# Fitting an antibody to a phenylalanine and its neighboring strands

A phenylalanine on one of the target's helices lay where the two chains of an antibody came together, touched by loops from both. Nearby ran strands rich in isoleucine and valine, and farther along the helix sat a pair of acidic side chains. The target was a substrate-binding domain-containing protein from Pseudomonadota, and the binder was an antibody Fv.

Target sequence: MKNIKLLGSAMLVSLALFSQSSLAKEYKIGASLLTQQHPFYIDLANAMKEEAKKDNVNLSVSIANQDLNKQLSDVEDFITKKVDAIIVSPVDSKGVQAAIIKADKAGIPVITVDVAAEGVPVVSHVATG

Starting design: VH: QVQLVQSGAEVKKPGASVKVSCKVSGYNAKYRAIHWVRQAPGKGLEWMGGFIPVLRLRIYAQKFQGRVTMTEDTSTDTAYMELSSLRSEDTAVYYCATSRIRRLFDTEFDPWGQGTLVTVSS VL: QSVVTQPPSVSAAPGQKVTISCSGSSSNIGALYVSWYQQLPGTAPKLLIYDNKRSSSGIPDRFSGSKSGTSATLGITGLQTGDEADYYCGTADAITFSAVFGGGTKLTVL

The two are predicted to dock like this:
């Protein structure tokens, strides 16, 4: 690469970066769900994925599989990635409190999903519009 | 605090559409959702759907799927509900309301807008 | 809504107590939280009770809520003529991902 062509490439890159910065921000959501074995959480994840297609949303879904340490790691990873929001289906409501507080201090809202999983019938469809 | 002010009453013919507005003040989208609830004359409350801005998530009641669209304009802090293919049974007062979203699917609706009467007649 | 039911009406004399029931299922009242609303004639609903607690200190302490299994109850003691209104329970349903209201209960103070 010669200096003159490198200079021209740098100018084009600067213009592209300026144009890119005026585009809509990608919105990032992290979800750490209690289990994949209950239809409710499958349907919730699918509804969020369908809505994400409409709104320039990057949705990352992790399954805690009822493992608290896995869920704490999920939340920490989402904080490090600077996601815009976190959804948590708590493995242990008290056990996740410190992670929720840490996310809140980082300015990242945490929404919990605490649904009694046993006894909820299988859901065949979730409407998102 | 949070206040919701809705657009005025409307009269529509069957087959038309209506778009009701809900201007929201004092609203923090990080921690609140907007819901639409209607009430036909002499009838009970009927949830139509909701929008959770922090999750970019819209959920419509199955009864209204395909006929309802809920949108927002963040530059004017205004939420909209549009109902298409109107029928006489869509005659109702349409409310917007907010909820907290500390827990997903919280039905803690407070406050409510004043309501918008939509009359569908030929 | 048909999936969450309330008695269509209740009545009692001033100063007495009344309860209003709200019956649902394991997918709604049994799994999620219950709210109660008062609707005076010609007005928007007003939140009274959420998760069995008064929504604010502005709600008189003679209003109370409880939940057991798939049923919830609104209690009103010391009835006043100003308590005549329609009362609704509300909850969410984990199958449909929807909010759902009971059919409403007209309270008459006689």
């Amino acid at each position: 690469m010669k200096n003159i062509k490198l200079l021209g490439s740098a100018m084009l890159v600067s213009l592209a970066l300026f144009s890119q910065s005026s585009l809509a921000k990608e919105y990032k959501i992290g979800a750490s769900l209690l289990t994949q074995q209950h239809p409710f959480y499958i349907d919730l994840a699918n509804a969020m994925k369908e809505e994400a297609k409409k709104d320039n949303v990057n949705l990352s879904v992790s399954i805690a599989n009822q493992d608290l340490n896995k869920q704490l790691s999920d939340v920490e990873d989402f904080i490090t990635k600077k996601v815009d929001a976190i959804i948590v289906s708590p493995v242990d409501s008290k056990g996740v409190q410190a992670a929720i507080i840490k996310a809140d201090k980082a300015g990242i809202p945490v929404i919990t999903v605490d649904v009694a999983a046993e006894g909820v019938p299988v859901v065949s469809h979730v409407a998102t519009g | 605090q949070v206040q919701l002010v809705q657009s005025g009453a409307e009269v529509k013919k069957p087959g038309a559409s209506v778009k009701v507005s809900c201007k929201v003040s004092g609203y923090n989208a990080k921690y609140r959702a907007i819901h639409w609830v209607r009430q036909a004359p002499g009838k009970g409350l009927e949830w139509m759907g909701g929008f959770i801005p922090v999750l970019r998530l819209r959920i419509y009641a199955q009864k209204f799927q395909g006929r309802v669209t809920m949108t927002e304009d963040t530059s004017t802090d205004t939420a909209y509900m549009e109902l298409s293919s109107l029928r006489s049974e869509d005659t109702a007062v349409y409310y917007c309301a907010t909820s907290r979203i500390r827990r997903l699917f919280d039905t803690e609706f407070d406050p409510w807008g004043q309501g918008t009467l939509v009359t569908v007649s030929s | 809504q048909s999936v969450v039911t309330q008695p269509p009406s209740v009545s009692a004399a001033p100063g007495q107590k009344v309860t209003i029931s709200c019956s649902g299922s394991s997918s709604n009242i049994g799994a999620l939280y219950v709210s109660w609303y008062q609707q005076l004639p010609g007005t928007a609903p007003k939140l009274l009770i959420y998760d069995n607690k008064r929504s604010s200190s502005g709600i008189p302490d003679r209003f109370s809520g409880s939940k057991s299994g798939t049923s919830a109850t609104l209690g009103i003691t010391g009835l006043q003529t100003g308590d005549e209104a329609d009362y609704y329970c509300g909850t969410a349903d984990a199958i449909t991902f929807s909010a759902v209201f009971g059919g409403g209960t007209k309270l008459t103070v006689l």

Every structure here was computed, and every change in binding reflects a prediction about a variant's interface rather than a measurement. A script chose the mutations and applied them to the working design, the best one found up to that point. Residues are numbered sequentially along each chain, with the antibody's labelled heavy or light and all others belonging to the target.

In the starting model, that phenylalanine, Phe40, met heavy Phe105, light Ala94 and light Phe97. Heavy Arg102 and heavy Leu104, in CDR-H3, made backbone hydrogen bonds with the strand residue Thr112. In CDR-H2, heavy Arg58 formed salt bridges with the acidic pair, Glu51 and Asp55.

## The helix face and the strands beside it

Against the target, the variant with heavy L55G and light F97S was predicted to perform far worse than the starting design. Heavy Leu55 in CDR-H2 had nestled among Ile29, Ile87 and Ile111, while light Phe97 in CDR-L3 had covered Phe40, Asp43 and Leu44. With glycine and serine in their places, the antibody could not be positioned reliably. Both mutations removed hydrophobic bulk, so either could have been responsible, and neither was kept.

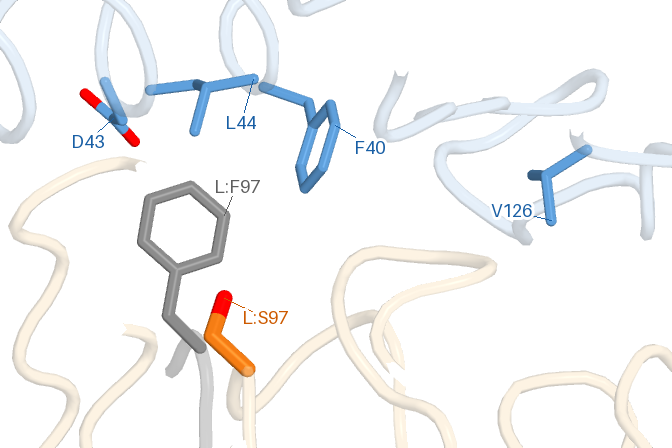
Light F97S beside target Phe40, Asp43 and Leu44, with the old side chain in gray, the new one in orange and target residues in blue. Each close-up shows one of several predicted models, with close polar atoms joined by dashes; some don't hold up in repeat predictions, and the text doesn't count them.

With heavy R56M and heavy R103Y applied, predicted binding was sharply reduced. Heavy Arg56 had rested against Tyr27, Asp55 and Val57, whereas heavy Arg103 had only grazed Ile111 and Thr112. No dependable complex emerged, and the pair was dropped. Methionine may have been a poor partner for the acidic Asp55, though its effect could not be separated from the CDR-H3 change.

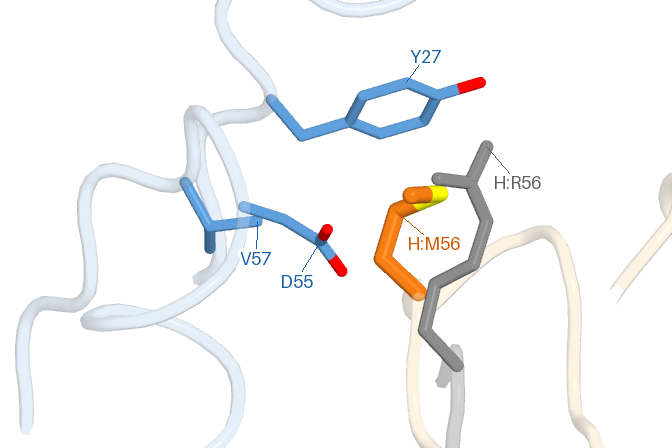
Heavy R56M with target Tyr27, Asp55 and Val57.

Heavy L104Y and light L32A together strongly disfavored binding in the prediction. Besides bonding to the Thr112 backbone, heavy Leu104 had tucked its side chain between Leu44, Ile111 and Val113. Light Leu32 in CDR-L1 had merely brushed Asp114 and Val115. The variant had no trustworthy binding position and was discarded. A larger, more polar tyrosine plausibly fitted that greasy recess badly, although the light mutation may have contributed.

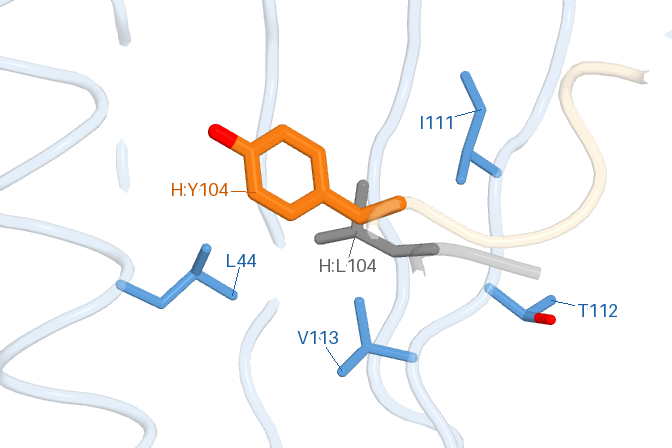
Heavy L104Y overlaid on the earlier design's pose, with target Leu44, Ile111, Thr112 and Val113.

For heavy I101A with light F97L, the computed verdict was favorable, and this variant became the working design. Heavy Ile101 in CDR-H3 had leaned on Ile111, which alanine scarcely reached. Light Leu97 held on to Phe40 and Asp43 but gave up Leu44. Elsewhere, heavy Lys30 lost its hydrogen bond to the Gly107 backbone, heavy Leu55 left Ile29, and heavy Arg56 left Asp55. These losses did not explain the gain, though smaller nonpolar side chains may have let the loops settle more comfortably.

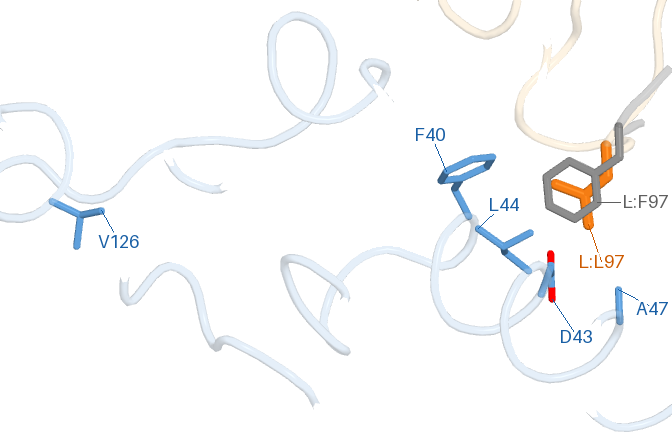
Light F97L with target Phe40, Asp43, Leu44 and Ala47.

## The acidic residues and the light-chain edge

The complex bearing heavy A101K and light Y33I was expected to be much looser than that of the working design. Heavy Ala101 had made only glancing contact with Ile111, as had light Tyr33 in CDR-L1 with Asp114, yet the mutated antibody found no convincing place on the target. A charged lysine beside a hydrophobic strand was one possible cause, and the loss of the tyrosine ring was another. Both mutations were set aside.

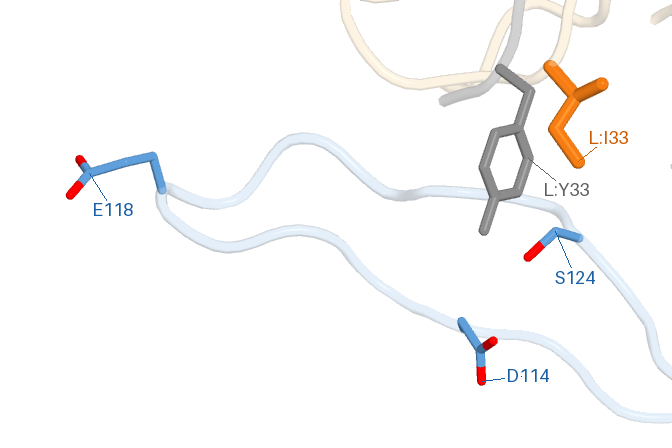
Light Y33I with target Asp114, Glu118 and Ser124.

In the model, the combination of heavy R56H, light A31M and light A94I appeared to boost binding. Heavy His56 kept the arginine's contacts with Tyr27 and Val57, and also touched and hydrogen-bonded to Asp55. A compact polar ring seemed to suit this mix of aromatic, aliphatic and acidic neighbors. In CDR-L1, light Ala31 had hardly reached Val115, whereas the longer methionine lay against Val120 and Pro121. Light Ile94 stayed on Phe40, now with a larger hydrophobic side chain. All three were carried forward, with no way to divide the credit.

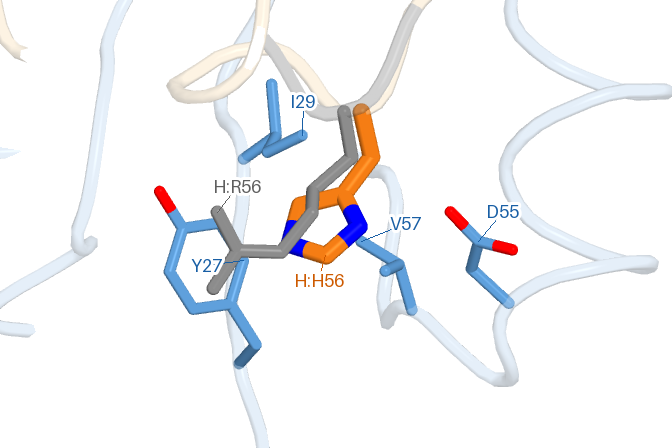
Heavy R56H with target Tyr27, Ile29, Asp55 and Val57.

## The heavy-chain rim

Against the target, the heavy I52V variant was predicted to fare far worse than the working design. Heavy Ile52 in CDR-H2 had no consistent contact with the target, but trimming it by a methyl group left no reliable complex. Direct contacts offered no explanation, so the isoleucine, which was retained, perhaps supported the shape of its own loop.

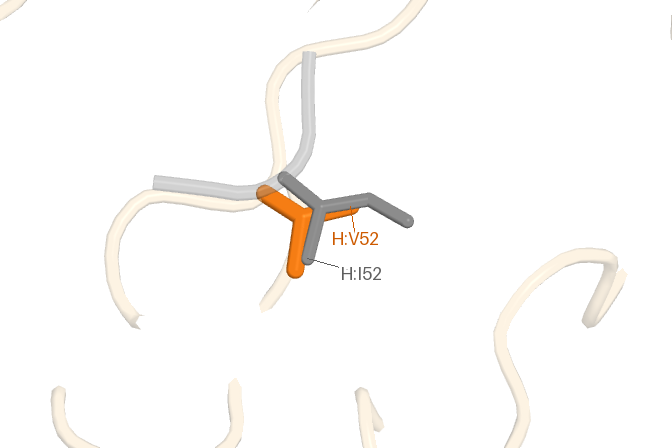
Heavy I52V, with no target residue near enough to be drawn.

With heavy Y31F and light I95T applied, modelled binding was greatly reduced. Heavy Tyr31 in CDR-H1 had sat against Pro109 and Ile111, while phenylalanine made no lasting contact. In CDR-L3, light Ile95 had skimmed Asp43, and threonine skimmed Ala47 instead. The antibody shifted, bringing heavy Leu55 onto Ile29, heavy Leu57 onto Asp55 and heavy Ile59 onto Glu51. Heavy His56, however, came away from Val57 and Asp55 and lost its hydrogen bond. That exchange may have been costly, and the variant was not kept.

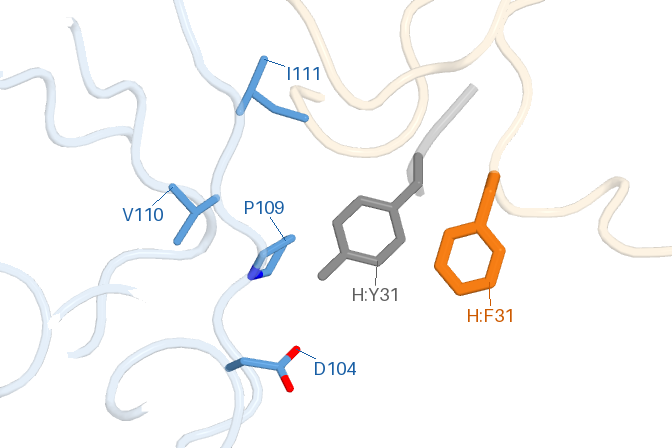
Heavy Y31F with target Asp104, Pro109, Val110 and Ile111.

Heavy K30R and heavy Y31E, neighbors in CDR-H1, had a roughly neutral influence on predicted binding. Heavy Arg30 stayed on Pro109, as the lysine had, and restored the hydrogen bond to the Gly107 backbone. Heavy Glu31 gave up the tyrosine's contacts with Pro109 and Ile111. The gain may have offset the loss, or both may have mattered little. The working design stayed as it was.

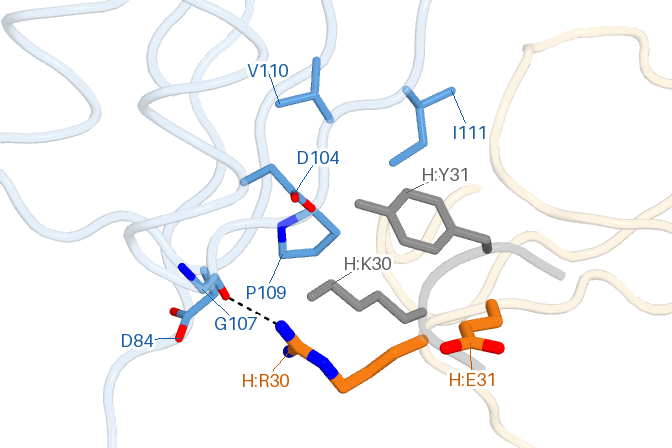
Heavy K30R and heavy Y31E with target residues including Gly107, Pro109 and Ile111.

## Along the Thr112 strand

For heavy R102W with light T96I, the computed verdict was strongly unfavorable. Heavy Arg102 had paired backbone to backbone with Thr112, and light Thr96 in CDR-L3 had no regular target partner. The variant could not be placed with confidence and was dropped. Tryptophan can make the same backbone bond, so any harm from it more likely came from its bulk or the lost charge. The light mutation could also have disturbed its own loop.

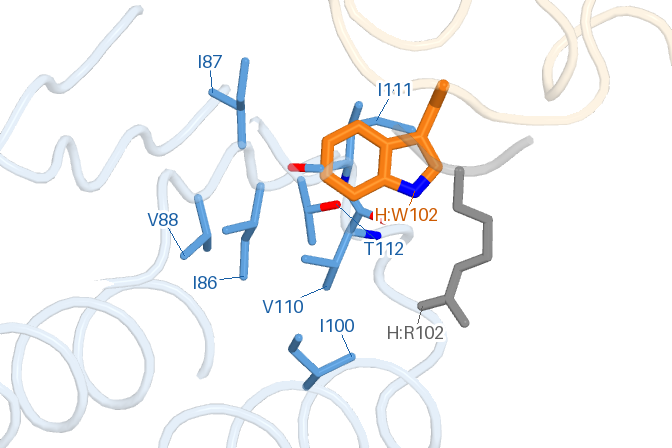
Heavy R102W overlaid on the earlier design's pose, with target residues including Val110, Ile111 and Thr112.

The complex bearing heavy Y31V, heavy L55V and heavy L57V was predicted to be much looser than that of the working design. Heavy Tyr31 had lain on Pro109 and Ile111, heavy Leu55 on Ile87 and Ile111, and heavy Leu57 on Met48 and Glu51. With three valines, no credible arrangement was found, and the variant was discarded. The shorter side chains may have fallen short of these surfaces, though this variant could not show which mattered.

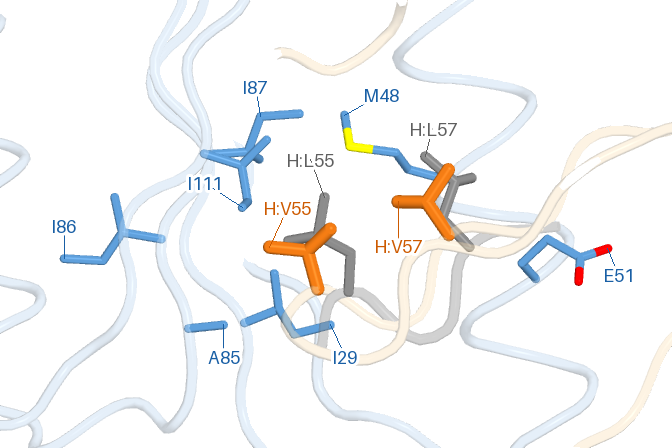
Heavy L55V and heavy L57V overlaid on the earlier design's pose, with target residues including Met48, Glu51, Ile87 and Ile111.

In the model, heavy R103N appeared to compromise binding severely. Heavy Arg103 had only brushed Ile111, Thr112 and Asp114, whereas asparagine pressed against Thr112 and hydrogen-bonded to Ser124. The antibody also moved, and light Met31 gained packing and a backbone hydrogen bond with Ala116. The added contacts did not account for the decline. The arginine, which stayed, may have helped orient the loop through its attraction to the acidic Asp114.

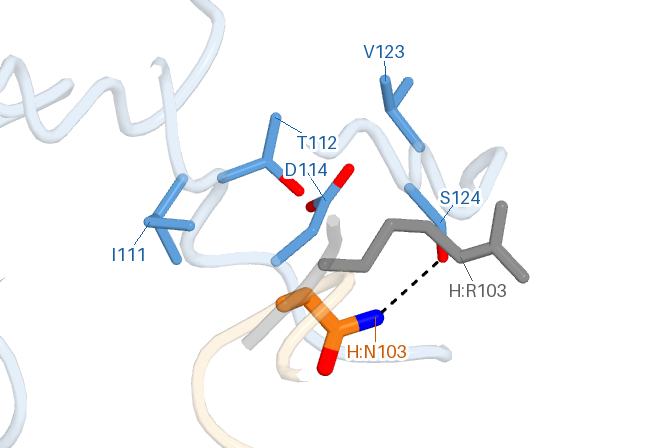
Heavy R103N with target Ile111, Thr112, Asp114 and Ser124.

## From CDR-H1 across to the helix

Against the target, the heavy R32Y variant was predicted to perform better, and it became the working design. Neither arginine nor tyrosine at this CDR-H1 position touched the target consistently. The only new contact lay elsewhere, between light Met31 and Ala116, so the benefit was probably indirect, perhaps through the way the loops were held.

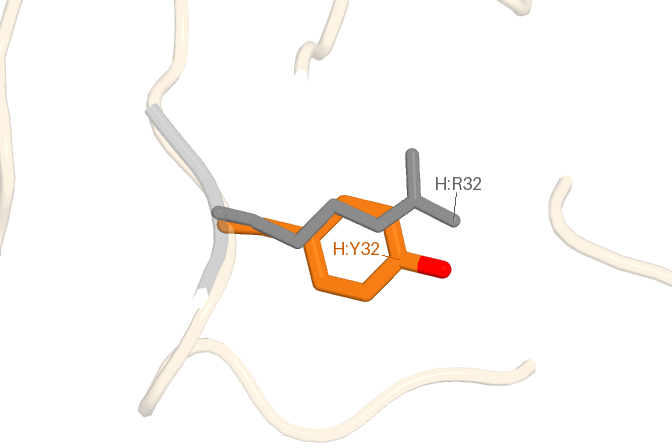
Heavy R32Y, with no target residue close enough to be shown.

With heavy F105L applied, computed binding fell steeply. Leucine still met Phe40, as heavy Phe105 had, but light Leu97 lost its contact with Asp43. The broad aromatic ring may have matched Phe40 better and helped brace the neighboring light-chain loop. The phenylalanine was kept.

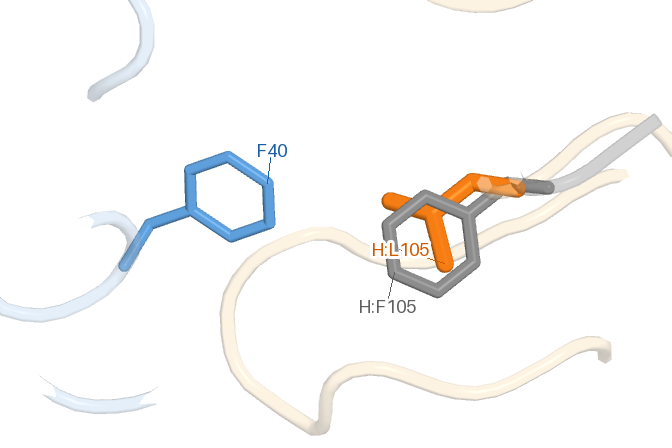
Heavy F105L with target Phe40.

Heavy L57V, this time alone, strongly disfavored predicted binding. Heavy Leu57 had stretched along the helix over Ala47, Met48 and Glu51, and with valine the antibody had no dependable position. Valine is shorter and branches closer to the backbone, so it may have missed that surface or strained the loop. The mutation was dropped, and it could by itself have explained the earlier three-valine result.

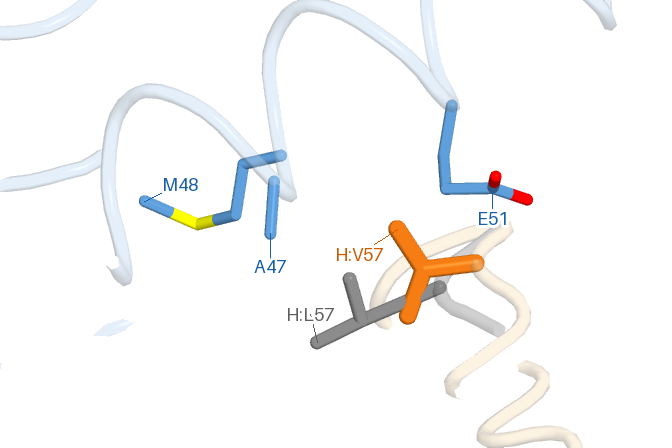
Heavy L57V overlaid on the earlier design's pose, with target Ala47, Met48 and Glu51.

## The whole interface

The best design was the one that emerged with heavy R32Y. It also carried heavy R56H, heavy I101A, light A31M, light A94I and light F97L. It was predicted to bind far better than the starting design, and its interface was modelled with confidence.

Final design: VH: QVQLVQSGAEVKKPGASVKVSCKVSGYNAKYYAIHWVRQAPGKGLEWMGGFIPVLHLRIYAQKFQGRVTMTEDTSTDTAYMELSSLRSEDTAVYYCATSRARRLFDTEFDPWGQGTLVTVSS VL: QSVVTQPPSVSAAPGQKVTISCSGSSSNIGMLYVSWYQQLPGTAPKLLIYDNKRSSSGIPDRFSGSKSGTSATLGITGLQTGDEADYYCGTADIITLSAVFGGGTKLTVL

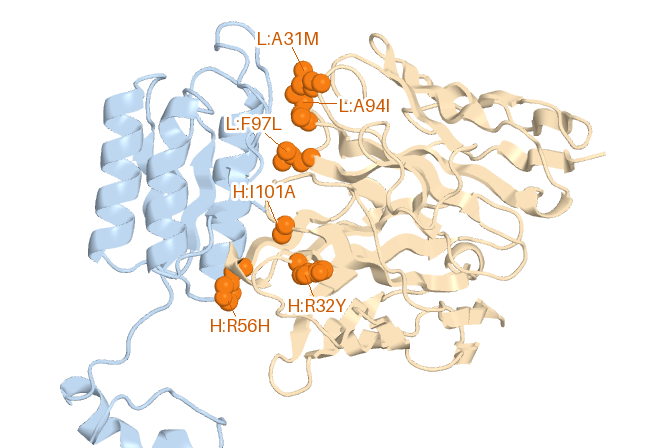
The final complex, with the target in pale blue, the antibody in pale orange and the side chains that differ from the start as orange spheres.

The predictions favored a hydrophobic cluster around Phe40, with an aromatic ring at heavy 105 and aliphatic side chains at light 94 and 97. Beside it, they favored a CDR-H3 backbone paired with Thr112, keeping arginines at heavy 102 and 103 and a leucine at heavy 104 against Leu44 and Val113. In CDR-H2, the preferred pattern was leucines at heavy 55 and 57, a polar ring at heavy 56 bonded to Asp55, and heavy Arg58, never varied, bridging Glu51 and Asp55. Several of these preferences rested on mutations made together.

The clearest things to avoid were shortening heavy Ile52 or heavy Leu57 to valine, trading heavy Phe105 for leucine, and replacing heavy Arg103 with asparagine, each of which sharply lowered predicted binding on its own. Large aromatics at heavy 102 to 104 and a lysine at heavy 101 were also suspect, though each was tried only alongside another mutation. Positions without steady target contact mattered too, and there the predictions favored tyrosine at heavy 32 and isoleucine at heavy 52.